The target is a SnoaL-like domain-containing protein, and the binder is a 72-residue minibinder.

Target sequence: MSSKTRTALTAGLLAVALGLGATATASAGTPRSVSGKPSDDITRIADFYGAYIDAVTDEDSGNLGTALRGHYLTADFQQELAAWEDTEHADGVLRAQNVPLAWKVTDHGSTANRTEAVVTLTWSKDTTTKLVVDMARDSRRIDHIGEQGTAAR

Starting binder: RRRFRFFYRYLKQFLEWLRRNHPELLLELLEALRKKGVDIEDVFIIVMSNEDENEYYFVFPDGDVLVLRIKR

The predicted pose of the binder on its target:
Amino acid sequence: MSSKTRTALTAGLLAVALGLGATATASAGTPRSVSGKPSDDITRIADFYGAYIDAVTDEDSGNLGTALRGHYLTADFQQELAAWEDTEHADGVLRAQNVPLAWKVTDHGSTANRTEAVVTLTWSKDTTTKLVVDMARDSRRIDHIGEQGTAAR
Amino acid sequence: RRRFRFFYRYLKQFLEWLRRNHPELLLELLEALRKKGVDIEDVFIIVMSNEDENEYYFVFPDGDVLVLRIKR
């Protein structure tokens, strides 16, 4: 079993990532746009995750990540996250020690009192995590983030 | 701007905790890093909790994943 020969051939055959970069050029017909309503709960969850991930990626953001938690999360849940982070040694919003490559927020249903979303975080082309995020409609603040699972190929 | 920002406080805390409480798992992690020829800073570290265990997923640049399961 020659690991050197096998490894080199395998590495040479896996240039798939280059093709994904080319898809960004297909937007010539219609300008890209993003929209949302301030009153929409899924938009509010997406606003938090998008801003939070951007803030914690930026070395110069200061306390913006903490301020975003203060604005979008209940006080009790902020304390729950801090306790979890102290024992688990990771960011409790992201459930990781790193910032993900991408995120997506998908409506997972709601009741009269609560909105639930699935947040999908991408760590590689083959690895994602899914978090279940709950928000009380009255407060419009997130009060629970749970784990749905990890998908890897 | 860096793409794979680590929360370095958590990384330091985790590695110290692992050295102190599960030195055998730290050795397994270090061996995997050596075999891959990468530093810990090249790896994504994801933490998932279930009823009895924490699962630490180490996603290497080649897409391979190491999972360490640690009982609570």

The site centers on the target's loop from H89 to V99, flanked by helix residues such as V56 and W84 and strand residues such as W123 and T129. The binder meets it mainly with its first helix and first strand. All structures and binding outcomes here are computed predictions, not assay measurements. Each candidate is built from the best design so far and compared with it, and only improvements are carried forward.

What happens with R to Y at position 1, R to H at position 3 and F to V at position 4? In this opening loop of the binder, neither arginine holds a lasting contact, and F4 only grazes the target's L101.

Result: The mutations are predicted to be neutral. Y1 and H3 also lack lasting contacts, and V4 just brushes the target's N98, so there is probably little interaction to lose.

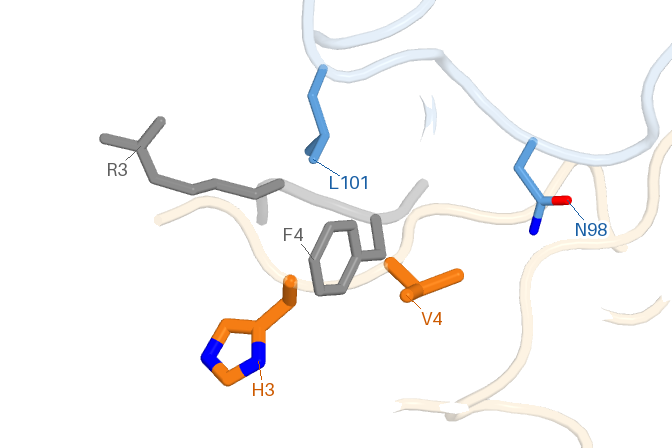
F to V at position 4 and R to H at position 3 near the target's N98 and L101, with old side chains gray, new ones orange and target residues blue. These views use one predicted model apiece and draw its polar contacts as dashes; some don't hold up in repeat predictions, and the text doesn't count them.

What about F to N at position 7? This helix residue nestles among the target's V56, D91, L94, Q97 and N98, and its backbone hydrogen-bonds to that of Q97.

Result: Predicted affinity decreases. N7 keeps the backbone bond but loses the packing, and the binder repositions. A small polar amide probably cannot replace a ring against the nonpolar V56 and L94.

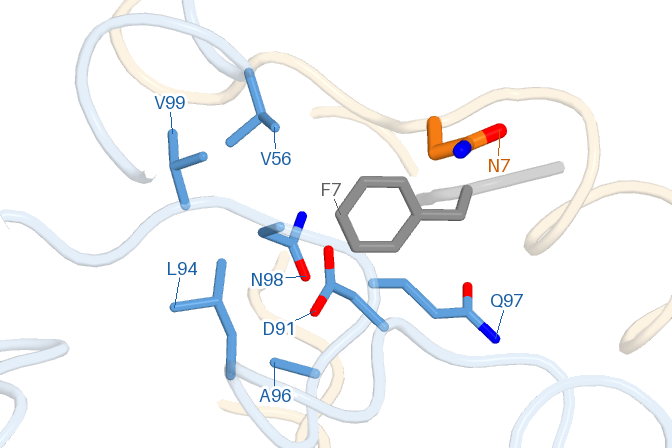
F to N at position 7, with the target's V56, D91, L94, Q97 and N98.

How does M to Q at position 48 fare? This methionine in the first strand rests against the target's E147 and G149.

Result: The candidate scores level with the best design so far. Q48 hardly reaches E147, the binder moves, and its Y57 leaves the target's T150. These contacts appear to contribute little.

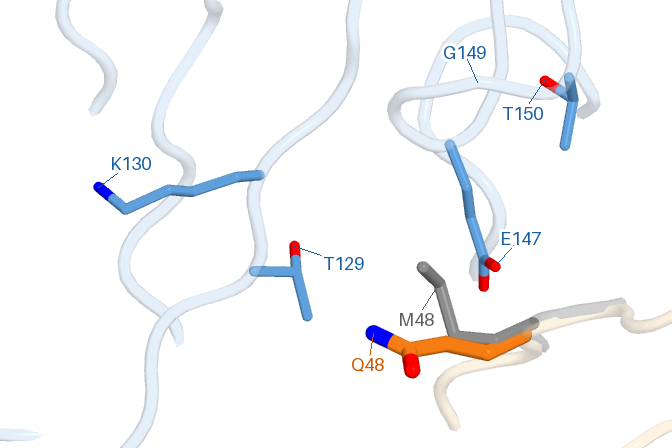
M to Q at position 48, with the target's T129, E147, G149 and T150.

What follows from V to Q at position 43? This loop residue, just before the first strand, hydrogen-bonds through its backbone to the target's N98.

Result: The mutation is predicted to be strongly deleterious, and the binder cannot be placed reliably. The contacts do not explain this, since glutamine offers the same backbone.

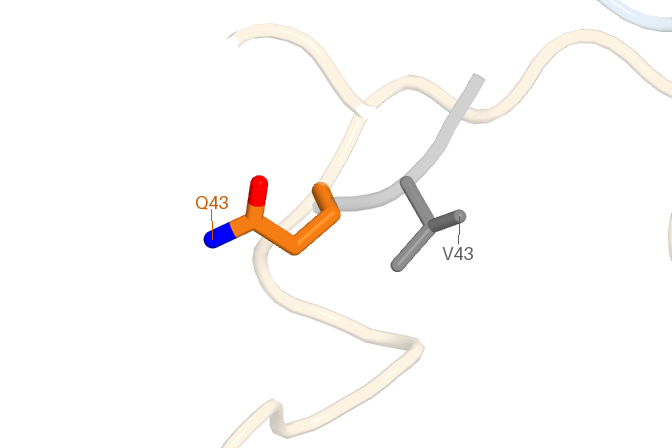
V to Q at position 43, with the variant overlaid on the earlier design's pose.

What does I to R at position 45 do? In the first strand, I45 lies against the target's Q97, and its backbone hydrogen-bonds to Q97 and N98.

Result: Predicted affinity decreases sharply. R45 keeps these contacts and adds hydrogen bonds to the target's Q97 and the backbone of H89, while the binder's V43 and M48 each lose contact. The new bonds may not repay the cost of confining a long, charged side chain where a compact nonpolar one sat.

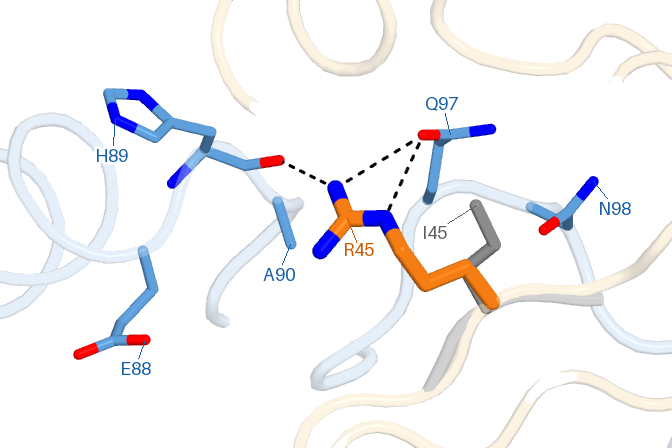
I to R at position 45, with the target's H89, Q97 and N98.

How about R to H at position 5? This helix residue leans on the target's T57 and shares a backbone hydrogen bond with V99.

Result: Predicted binding is essentially unchanged. The binder settles differently, but H5 keeps both interactions and also rests on V99. Arginine's length and charge seem dispensable here.

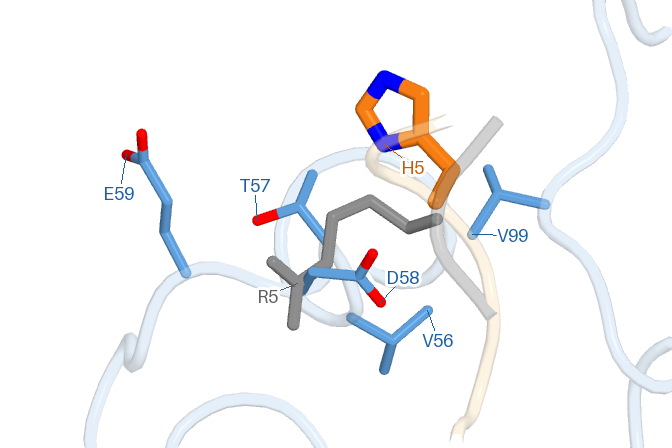
R to H at position 5, with the target's T57, E59 and V99.

What if F to Y at position 7 is paired with I to D at position 45? F7 sits among the target's V56, D91, L94, Q97 and N98, and I45 also contacts Q97 and N98.

Result: The pair is predicted to diminish binding greatly, and no dependable arrangement emerges. A hydroxyl near L94 or a charge beside Q97 could be costly to bury, but neither mutation can be singled out.

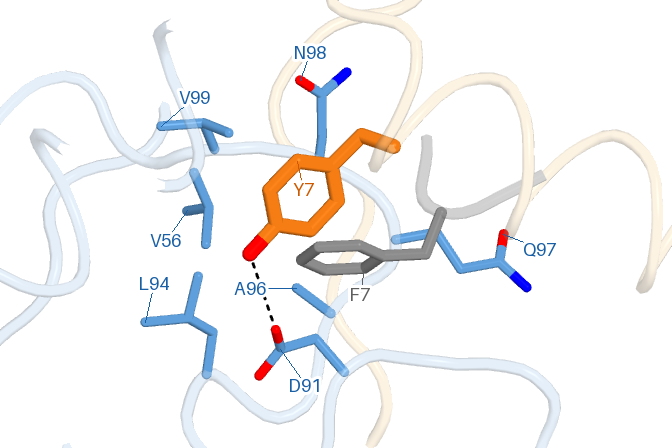
F to Y at position 7, with the target's V56, D91, L94, Q97 and N98.

What comes of R to Y at position 5? The arginine, again, contacts the target's T57 and the backbone of V99.

Result: The mutation is predicted to be neutral. Y5 lies against the target's T57 and E59. Its backbone bond to V99 disappears, as does the bond from the binder's V43 to the target's N98, suggesting that neither is essential.

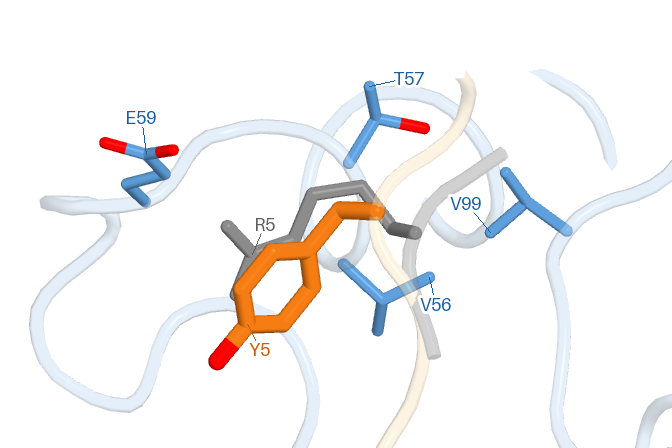
R to Y at position 5, with the target's T57, E59 and V99.

What happens with L to I at position 11, I to A at position 45 and Y to A at position 56? The helix residue L11 skims the target's Q97, I45 contacts Q97 and N98, and Y56 in the second strand hydrogen-bonds to the backbone of the target's E88.

Result: This candidate scores below the best design so far. The binder moves, I11 meets Q97 more fully, and the binder's R72 forms a salt bridge with E88. However, A45 keeps only its backbone bond to Q97, and A56 has no lasting contact. Trimming these side chains plausibly outweighs the gains, though their shares are unknown.

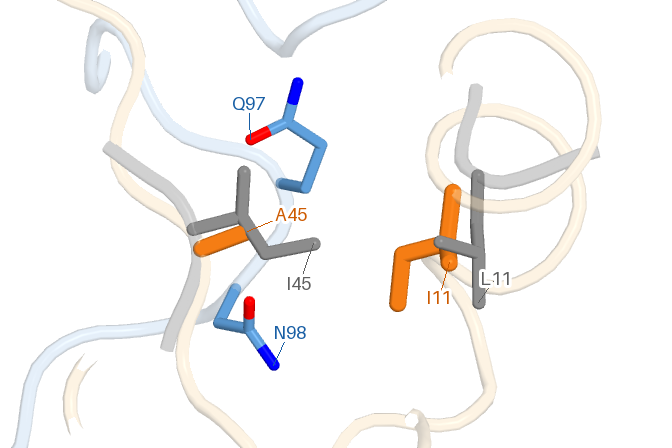
I to A at position 45 and L to I at position 11, with the target's Q97 and N98.

What about I to S at position 46, M to T at position 48 and S to W at position 49? Along the first strand, I46 rests on the target's W123 and T129, M48 touches E147 and G149, and the backbone of S49 hydrogen-bonds to E147.

Result: Predicted affinity decreases steeply, leaving the binder's placement uncertain. Serine may cover W123 poorly, or tryptophan may be too bulky at position 49, but the combination hides the cause.

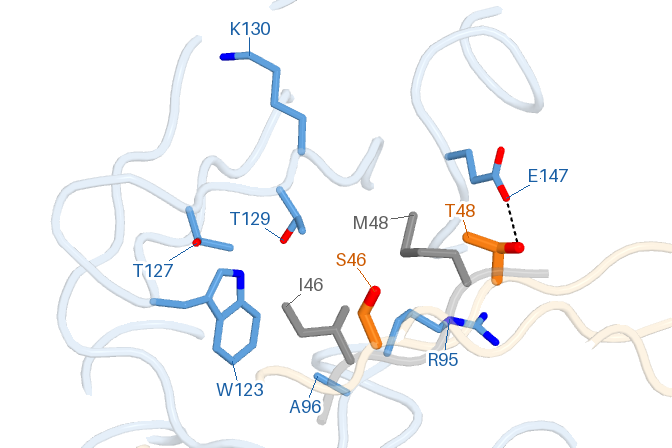
I to S at position 46 and M to T at position 48, with the target's W123, T129 and E147.

How does N to T at position 54 fare? This asparagine in the second strand hydrogen-bonds to the target's E88.

Result: The mutation is predicted to boost binding and is carried forward. T54 keeps a hydrogen bond to E88 and also presses against it, and the binder's R72 gains a salt bridge to the same glutamate. Contacts with the target's G149 and T150 fall away. Threonine likely suits this spot because it combines a hydroxyl, a methyl group and a preference for strands.

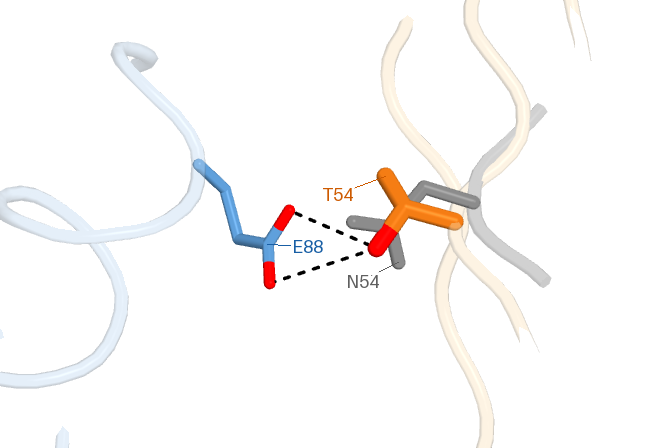
N to T at position 54, with the target's E88.

What follows from I to L at position 45 with R to H at position 72? I45 contacts the target's Q97 and N98, while R72, at the binder's end, forms the salt bridge with E88.

Result: Together they are predicted to be deleterious. L45 preserves isoleucine's contacts, but H72 scarcely reaches E88, and the binder's Y56 loses its bond to that residue's backbone. A weaker hold on E88 is a plausible cause, although leucine's different shape may also matter.

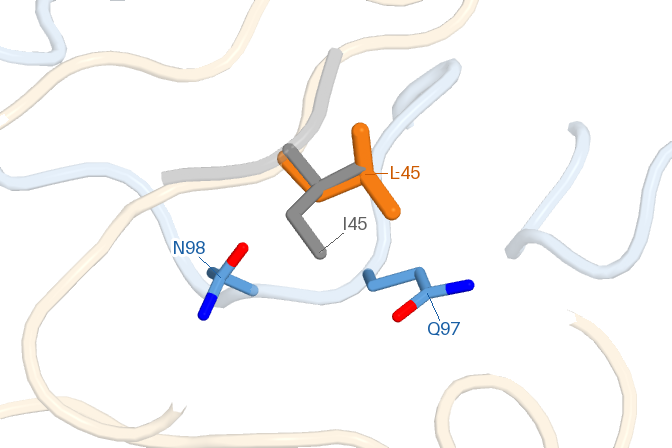
I to L at position 45, with the target's Q97 and N98.

What does R to N at position 5 do? In the best design so far, R5 lies against the target's T57 and V99 and hydrogen-bonds to both backbones.

Result: Predicted affinity stays about the same, even though the binder moves and N5 holds no lasting contact. As with histidine and tyrosine, this suggests that little depends on this side chain.

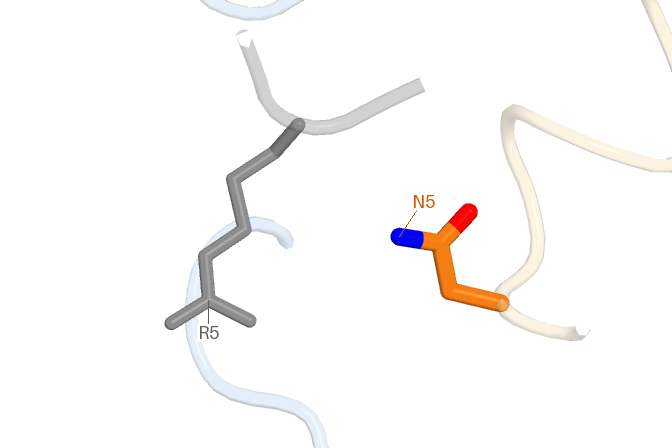
R to N at position 5, with the old binder overlaid on the new pose.

What if I to Q at position 45 accompanies I to N at position 46? These strand neighbors contact the target's Q97 and N98, and its W123 and T129, respectively.

Result: The candidate scores far below the best design so far. The binder repositions, Q45 adds a hydrogen bond to Q97, and N46 bonds to the backbone of the target's R95 but abandons W123 and T129. As with arginine at position 45, extra hydrogen bonds seem a poor trade for nonpolar side chains, though these mutations are not separated.

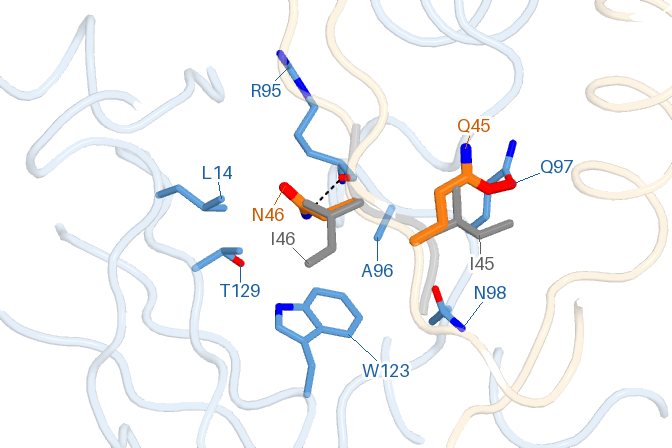
I to N at position 46 and I to Q at position 45, with the old binder overlaid on the new pose and the target's R95, Q97, W123 and T129.

How about F to R at position 6 with F to I at position 44? F6 in the helix rests on the target's Q97 and N98, and F44 in the first strand touches N98, L101 and W123.

Result: The pair is predicted to be beneficial and joins T54 in the best design so far. R6 only brushes Q97 and N98, and I44 keeps N98 and W123 but loses L101, so the contacts do not explain the gain. Arginine may suit an exposed position, or isoleucine may favor the strand.

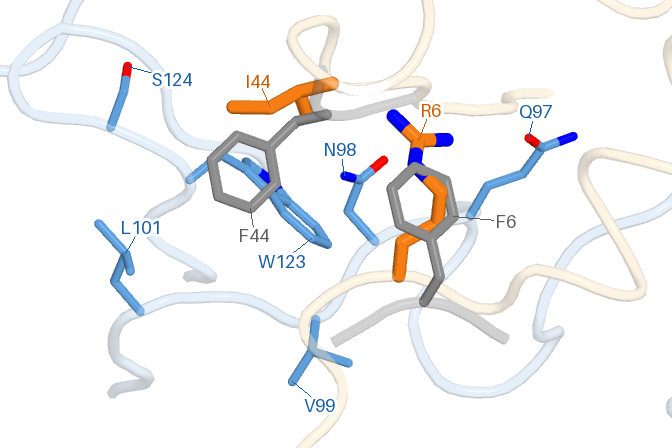
F to I at position 44 and F to R at position 6, with the target's Q97, N98, L101 and W123.

What happens with F to P at position 4, Y to F at position 10 and M to K at position 48? F4 now touches the target's E59 and shares a backbone bond with T57. The helix residue Y10 lies against the target's E85, H89, A90, D91 and Q97, and M48 against T129, E147 and T150.

Result: Predicted affinity increases, and the mutations are kept. P4 rests on the target's V56 and V99, F10 retains tyrosine's partners, and K48 lies against E147. The binder resettles: its R2, R5 and R6 gain hydrogen bonds to the target's V99, E59 and V56, respectively, while its R5 and F7 lose their backbone bonds to V99 and Q97. Proline may organize the loop and lysine may complement E147's charge, but no single mutation can take the credit.

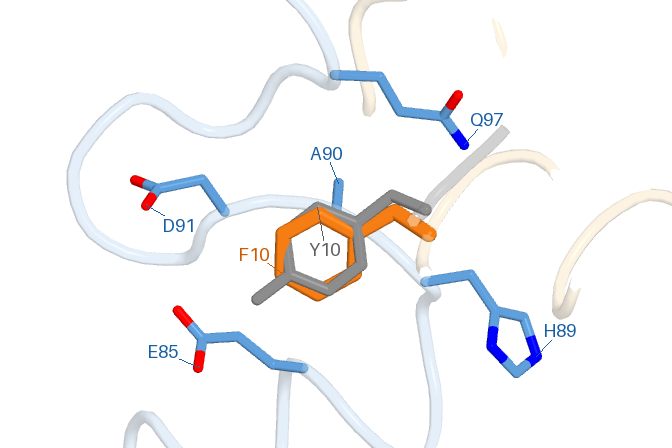
Y to F at position 10, with the target's E85, H89, A90, D91 and Q97.

That candidate is the best overall, carrying P4, R6, F10, I44, K48 and T54. It scores far above the starting binder, and its interface is predicted with confidence.

Final binder: RRRPRRFYRFLKQFLEWLRRNHPELLLELLEALRKKGVDIEDVIIIVKSNEDETEYYFVFPDGDVLVLRIKR

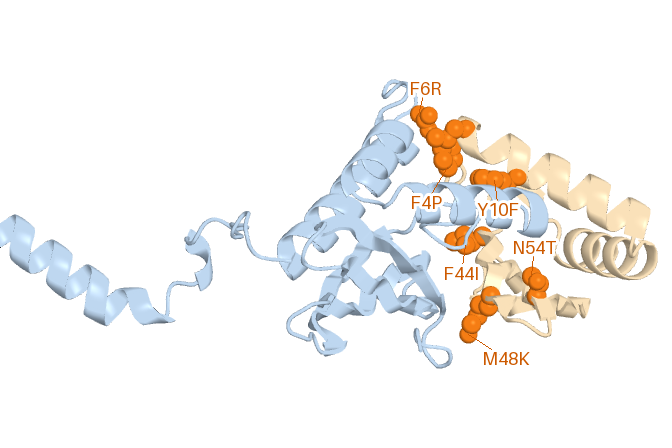
The whole final complex, with the target pale blue, the binder pale orange and side chains that differ from the start as orange spheres.

So what does this target want? The predictions favor a binder that grips the target's H89 to V99 loop with aromatic helix residues and a nonpolar strand. Phenylalanine at binder position 7 covers the target's V56 and L94, while the binder's F10, F14 and W17 meet H89. Branched nonpolar side chains at binder positions 44 to 47 cover the target's W84, Q97, N98 and W123, with backbone bonds to R95 and Q97. The target's E88 is best served by threonine at binder position 54, supported by Y56 and R72.

Binder position 5 appears tolerant and position 48 accepts glutamine, while the support for P4, R6, F10, I44 and K48 comes only from combinations. The predictions disfavor asparagine at position 7, glutamine at position 43 and arginine at position 45. They also argue, from combined mutations, against other polar side chains at positions 45 and 46, even ones that add hydrogen bonds.